# Mutating a minibinder against a nuclear transport factor 2 family protein

The target is a nuclear transport factor 2 family protein from Prosthecobacter sp.

Target sequence: MKTTPPQVLSDYFAAVNDGRTDDAAACFSADALVHDESHDHQGREVIRAWMEETTLKYHPKVVVTQIQDVGRAFAATGMVSGTFPGSPLQFDYTFTVSGEEISHLSIR

Starting binder: MEKIEELAEAAREALKMAKENPGDEEYEILLFVILIELIKELKKGAAAGNQDVSIYYRYARNIIKEIKNEELKRKLEEAIDS

A model of the two together, with the target as the first chain:
Amino acid sequence: MKTTPPQVLSDYFAAVNDGRTDDAAACFSADALVHDESHDHQGREVIRAWMEETTLKYHPKVVVTQIQDVGRAFAATGMVSGTFPGSPLQFDYTFTVSGEEISHLSIR
Amino acid sequence: MEKIEELAEAAREALKMAKENPGDEEYEILLFVILIELIKELKKGAAAGNQDVSIYYRYARNIIKEIKNEELKRKLEEAIDS
């Protein structure tokens, strides 16, 4: 039996695509952690500020091509376009979900 | 950031040459050398707290995925993930 990805992941990507940063931040638990390569963003308010900055800088749009349940997390692949060099780029996401909120997100 | 941008552009051009000349090993070897230097600069930027390097890490990872020579690709994956 296949598991359906949590609704919060769909909500997160939709909010990012619409530039709704407050809604995207609401997808995270209050003490969530985002690992963005070599940098960590701890807590919902820090994550919100980080998303506001990256949205203003890059204007990202993500096309999710795959979401896969990997046991203790969800692995997503997205093609992300924006005003950064080399657009579009593949981003690889790993989400941990707790209580219908994202508790951990790693982006590589 | 200026050096990172220059190396990223050089890597993209080397990848283009490799794709346009698929029988010529020299272009992927050139790309490898450029990417090693780019990775070094990315790690320096990250250690200095520069958050703008994250997009260039992804830029490099995307180029690495397109390398045909598996030994070179594996070495680059090790370098960028170290």

Every structure and effect on binding described here comes from computation, not experiment.

## Trial 1: I55E/Y59V

How does I55E/Y59V compare with the starting binder, our first reference? Predicted affinity falls sharply. Binder I55 packs against a hydrophobic patch of target Y58, F84, L89 and F91, but glutamate reaches only Y58 and F84. Binder position 59 trades target P85 and G86 for L89. Charge in that patch is probably costly, though either mutation could contribute.

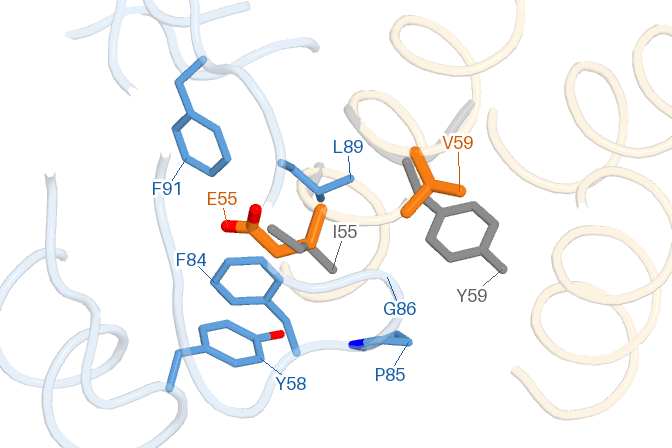
I55E/Y59V near target Y58, F84, P85, G86, L89 and F91, with old side chains gray, new ones orange and target residues blue. The close-ups each come from a single predicted structure, whose polar contacts are dashed; the text goes by what most predictions agree on, which may be fewer bonds.

## Trial 2: I55T/Y57E

What does I55T/Y57E do? It is predicted to weaken binding greatly. The small, polar threonine loses target L89 and F91. Binder E57 gains a hydrogen bond to target S38 but sits beside target E37, where the negative charges may repel.

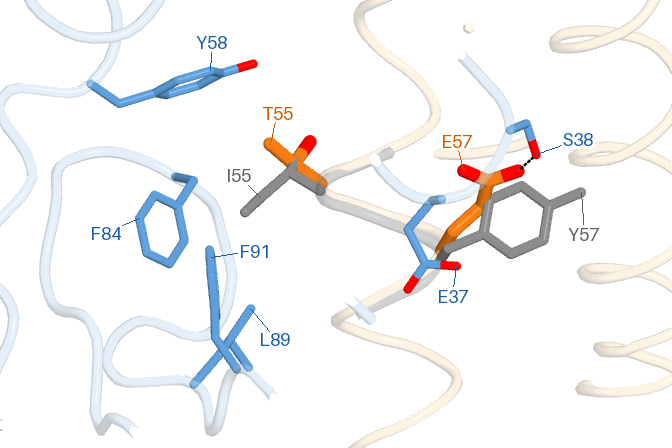
I55T/Y57E with target E37, S38, Y58, F84, L89 and F91.

## Trial 3: R12I/S54N

Does R12I/S54N help or hurt? It is expected to hurt badly. Binder position 12, in helix 1, has no stable target contact either way. In helix 3, S54 hydrogen-bonds to the backbone of target D36; asparagine keeps that bond and adds others to D36 and S38. These contacts do not explain the loss.

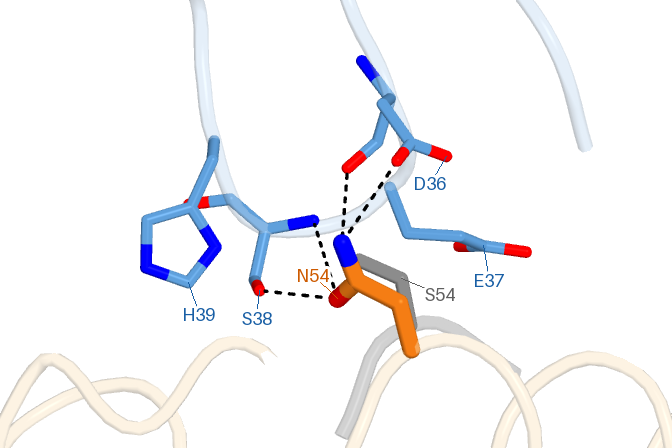
S54N beside target D36, E37, S38 and H39.

## Trial 4: N50H/Y57K

What happens with N50H/Y57K? Computed binding goes far down. Binder K57 forms a salt bridge with target E37, but target H39 loses both its hydrogen bond to the binder's loop backbone at 50 and its packing with binder Q51. Loosening that hold may outweigh the new charge pair.

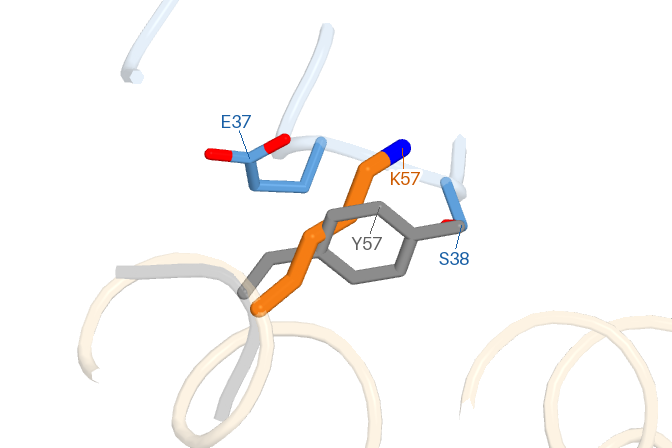
Y57K next to target E37 and S38.

## Trial 5: G49H/I55V

How does G49H/I55V fare? Predicted affinity drops steeply. Binder loop position 49 gives up a faint contact with target H39. Valine, just one carbon smaller than isoleucine, misses target L89 and F91. Reach may therefore matter alongside hydrophobicity, although replacing a flexible glycine could also hurt.

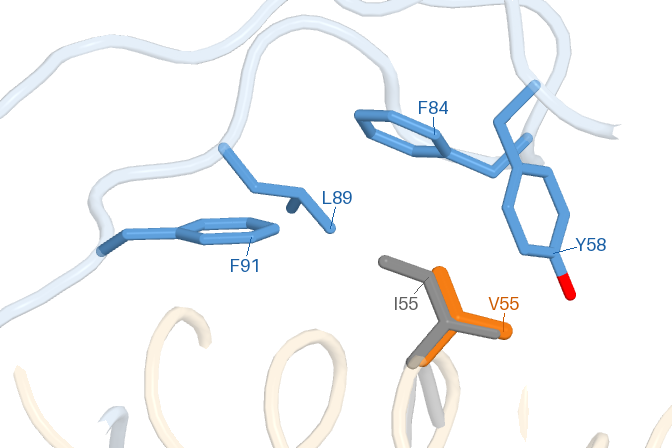
I55V among target Y58, F84, L89 and F91.

## Trial 6: R12I/R58K

What comes of R12I/R58K? It is predicted to strengthen binding and becomes the reference. Binder K58 loses arginine's hydrogen bond to the target I107 backbone, but keeps the packing against F91, I107 and R108 and forms salt bridges with E37 as well as D36. Binder S54 shifts its hydrogen bond from D36's backbone to its side chain. Lysine may fit this acidic spot better, but I12, despite lacking steady contact, could contribute indirectly.

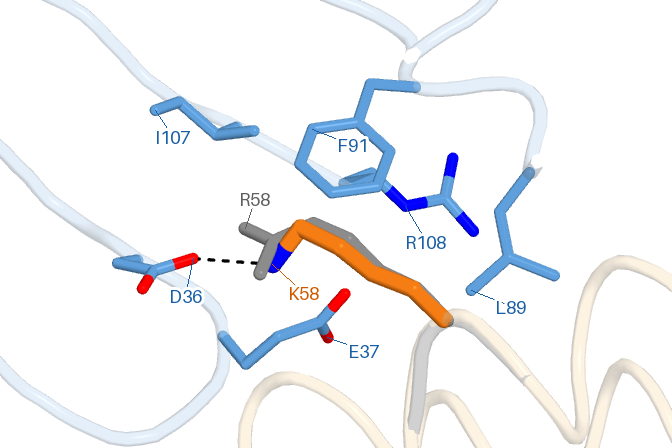
R58K with target D36, E37, F91, I107 and R108.

## Trial 7: D52E/I55K

Where does D52E/I55K lead? Computed binding goes down dramatically. The variant cannot be placed reliably on the target, so its contacts are unknown. In the reference, binder D52 pairs with target K57 and binder I55 fills the hydrophobic patch, a likely poor home for lysine.

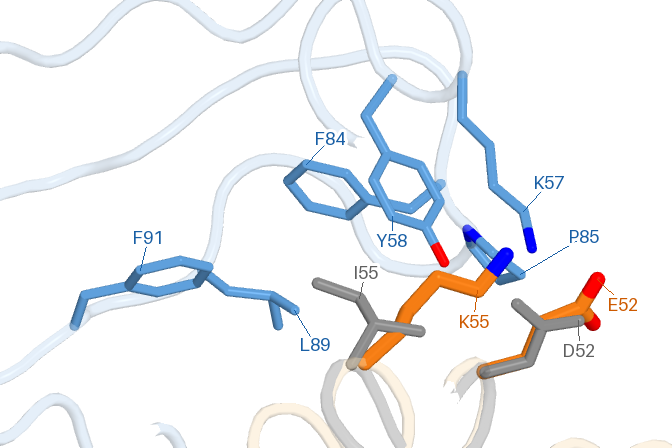
D52E/I55K laid onto the earlier design's pose, near target K57, Y58, F84, L89 and F91.

## Trial 8: R61Y/K65M

What is the effect of R61Y/K65M? It is expected to hurt considerably. The binder's salt bridges from 61 to target E37 and from 65 to target D92 vanish, as does the one from K58 to E37. Tyrosine's hydrogen bond to target R108 and methionine's packing against target Q90 apparently cannot compensate.

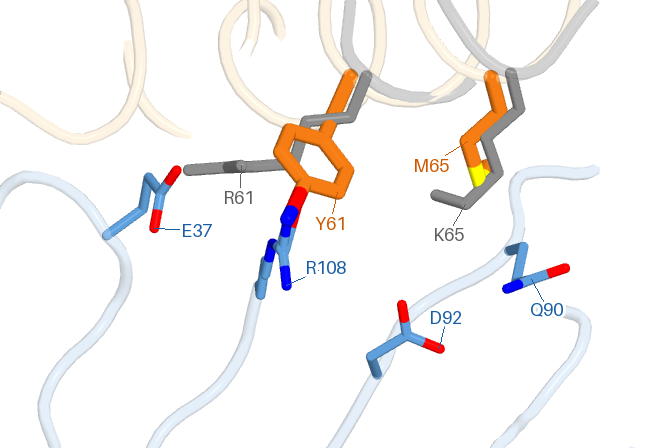
R61Y/K65M with target E37, Q90, D92 and R108.

## Trial 9: K40G/Y59L

How does K40G/Y59L compare? Predicted affinity is about unchanged, and the reference stays. Binder position 40, in helix 2, makes no lasting target contact. Leucine at 59 leaves the target's P85/G86 loop for L89 on a strand, possibly an even exchange of packing.

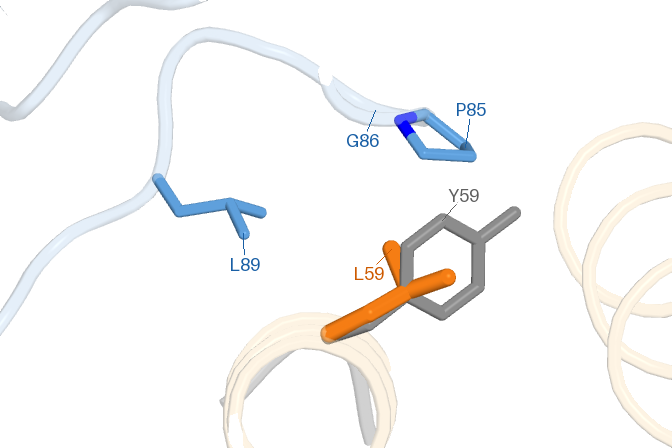
Y59L beside target P85, G86 and L89.

## Trial 10: I55K/N62L

What follows from I55K/N62L? Predicted affinity falls a long way, and no dependable binding pose emerges. Lysine again replaces the binder's central hydrophobic residue, while leucine lacks the polar side chain of N62, which hydrogen-bonds to the backbone of target Q90. Either could be responsible.

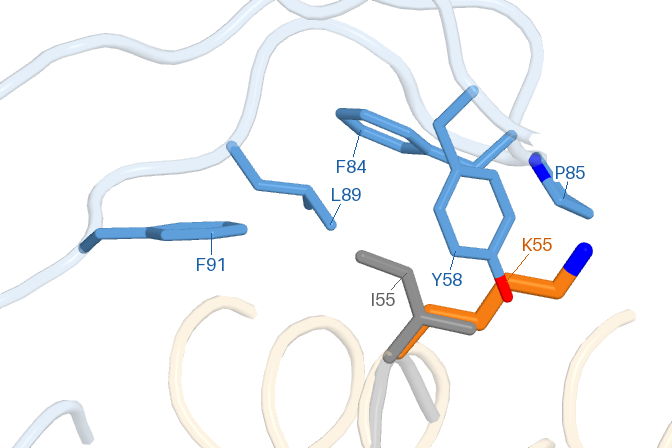
I55K laid onto the earlier design's pose, among target Y58, F84, L89 and F91.

## Trial 11: S54K/N62W

Does S54K/N62W change binding? It is predicted to weaken it severely, leaving the binder's placement uncertain. Binder S54 and N62 are compact and hydrogen-bond to target D36 and Q90, respectively. Much larger side chains may not fit against those strands.

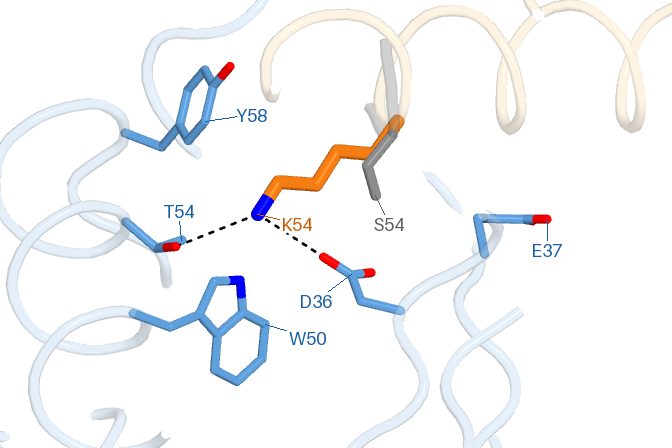
S54K near target D36, E37, W50, T54 and Y58.

## Trial 12: Y59L/K65R

What about Y59L/K65R? Computed binding goes up, making this the new reference. Binder position 59 again swaps target P85 and G86 for L89, and R65 preserves the salt bridge to target D92. Since Y59L changes little alongside K40G, arginine's broader charged group may supply the gain, but it is never tested alone.

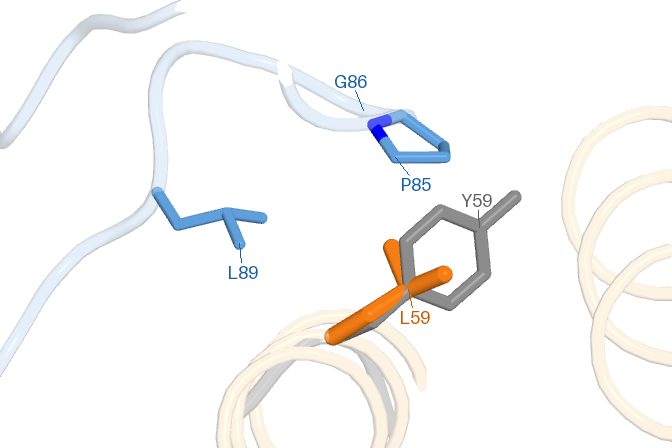
Y59L with target P85, G86 and L89.

## Trial 13: I12V/Y57G

How does the binder respond to I12V/Y57G? Predicted affinity falls. Binder I12 now grazes target P85 and G86, and valine loses that touch. Glycine at 57 gives up most of tyrosine's packing against target E37 and may also destabilize helix 3.

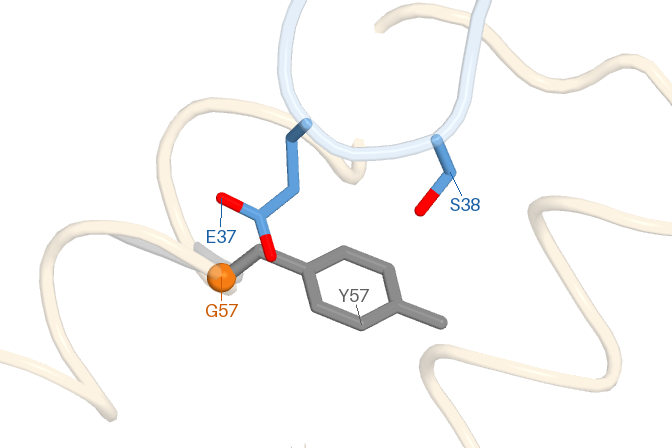
Y57G beside target E37 and S38.

## Trial 14: Q51M/R65W

What does Q51M/R65W bring? It is expected to hurt. Binder M51 keeps target H39 and adds H41, but W65 makes no consistent target contact. Losing the salt bridge to target D92 probably costs more than the extra packing returns.

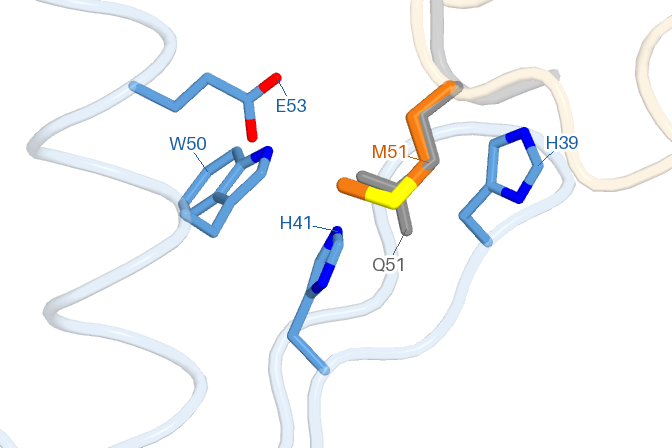
Q51M near target H39, H41, W50 and E53.

## Trial 15: A46L/S54H

Which way does A46L/S54H move binding? Computed binding goes down sharply. Binder L46, in helix 2, settles against target S38 and H39, while binder Q51 loses H39. Histidine at 54 rests against target E37 without serine's hydrogen bond to D36, again suggesting that this site suits a small residue.

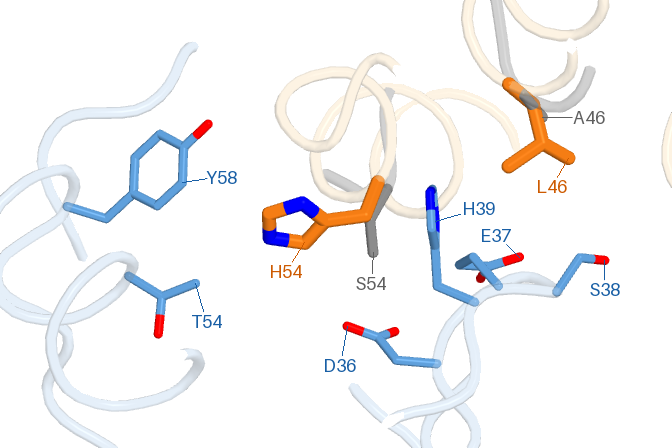
A46L/S54H with target D36, E37, S38 and H39.

## Trial 16: A46E/K58R

How does A46E/K58R turn out? It is predicted to weaken binding substantially. Binder R58 regains its hydrogen bond to the target I107 backbone but loses packing with E37. That fits a preference for lysine, although binder E46, touching target S38, also brings negative charge toward an acidic stretch.

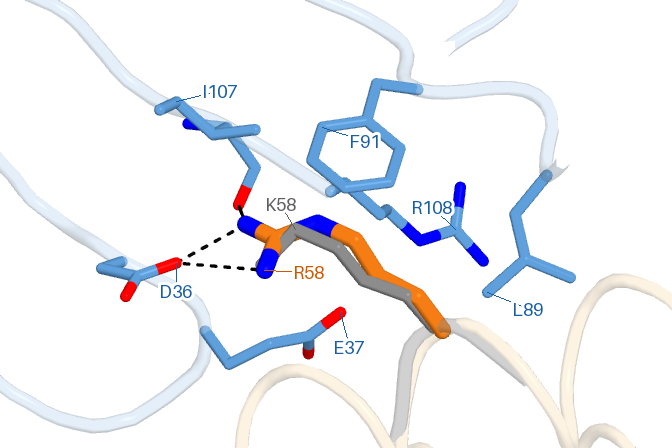
K58R among target D36, E37, F91, I107 and R108.

## Trial 17: I55Y/R65E

What results from I55Y/R65E? Predicted affinity plunges. Binder Y55 keeps most of the hydrophobic patch but misses target L89, and E65 loses the salt bridge to target D92. Binder Q51 and N62 also lose packing with target H39 and Q90, hinting at a shifted helix.

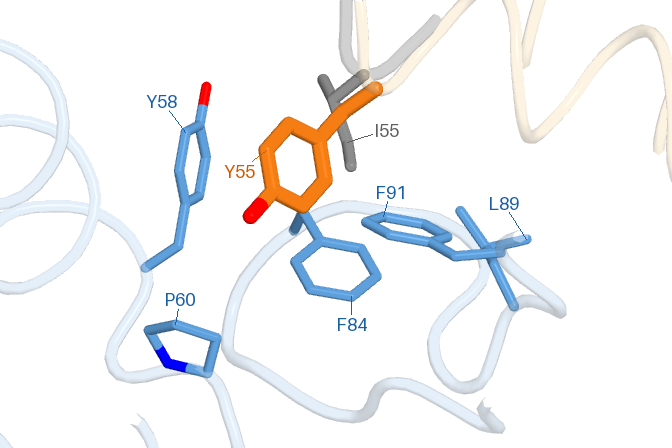
I55Y with target Y58, P60, F84, L89 and F91.

## Trial 18: I12L/R61Y

Does I12L/R61Y help or hurt? It is expected to hurt. Binder L12 only brushes target G86. Y61 hydrogen-bonds to target E37 and R108 and removes a positive charge from beside R108, yet sacrifices the E37 salt bridge, which may matter more.

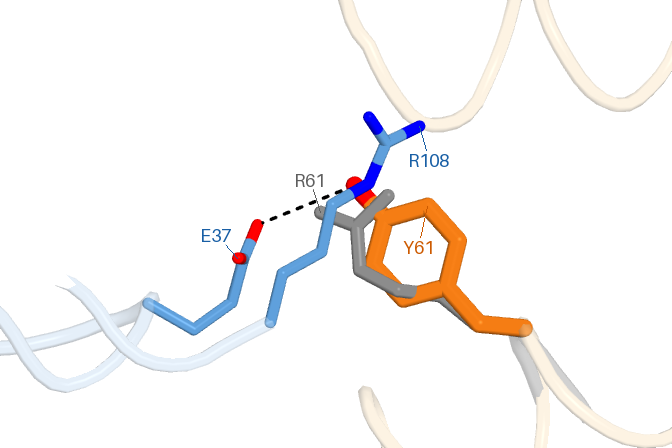
R61Y beside target E37 and R108.

## What this target wants from a binder

The best design by predicted binding comes from trial 12 and carries R12I/R58K/Y59L/K65R.

Final binder: MEKIEELAEAAIEALKMAKENPGDEEYEILLFVILIELIKELKKGAAAGNQDVSIYYKLARNIIREIKNEELKRKLEEAIDS

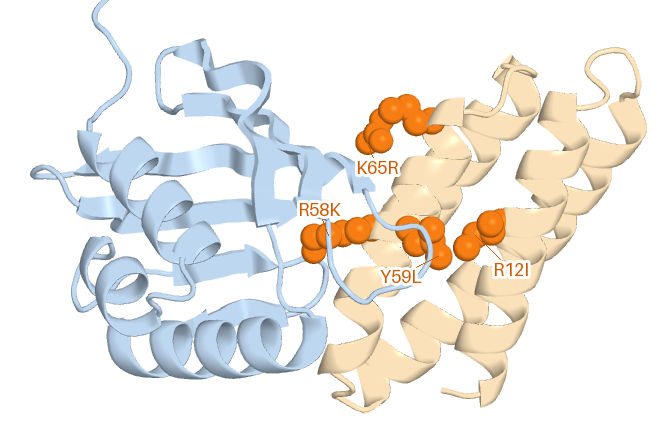
The final complex, with the target pale blue, the binder pale orange and side chains that differ from the start as orange spheres.

Binder helix 3 carries most of the interface. Because mutations come in pairs, preferences at single positions are inferences. The predictions favor isoleucine at 55, spanning target Y58, F84, L89 and F91, with compact hydrogen-bonding residues at 54 and 62. They also favor positive charges facing the target's acids: binder K58 at D36, R61 at E37 and R65 at D92. Binder N50 and Q51 hold target H39, binder Y57 covers target E37, and position 59 accepts leucine or tyrosine.

The predictions argue against charge or a change of size at binder position 55, bulk at 54, and giving up the salt bridges at 61 and 65 for neutral contacts.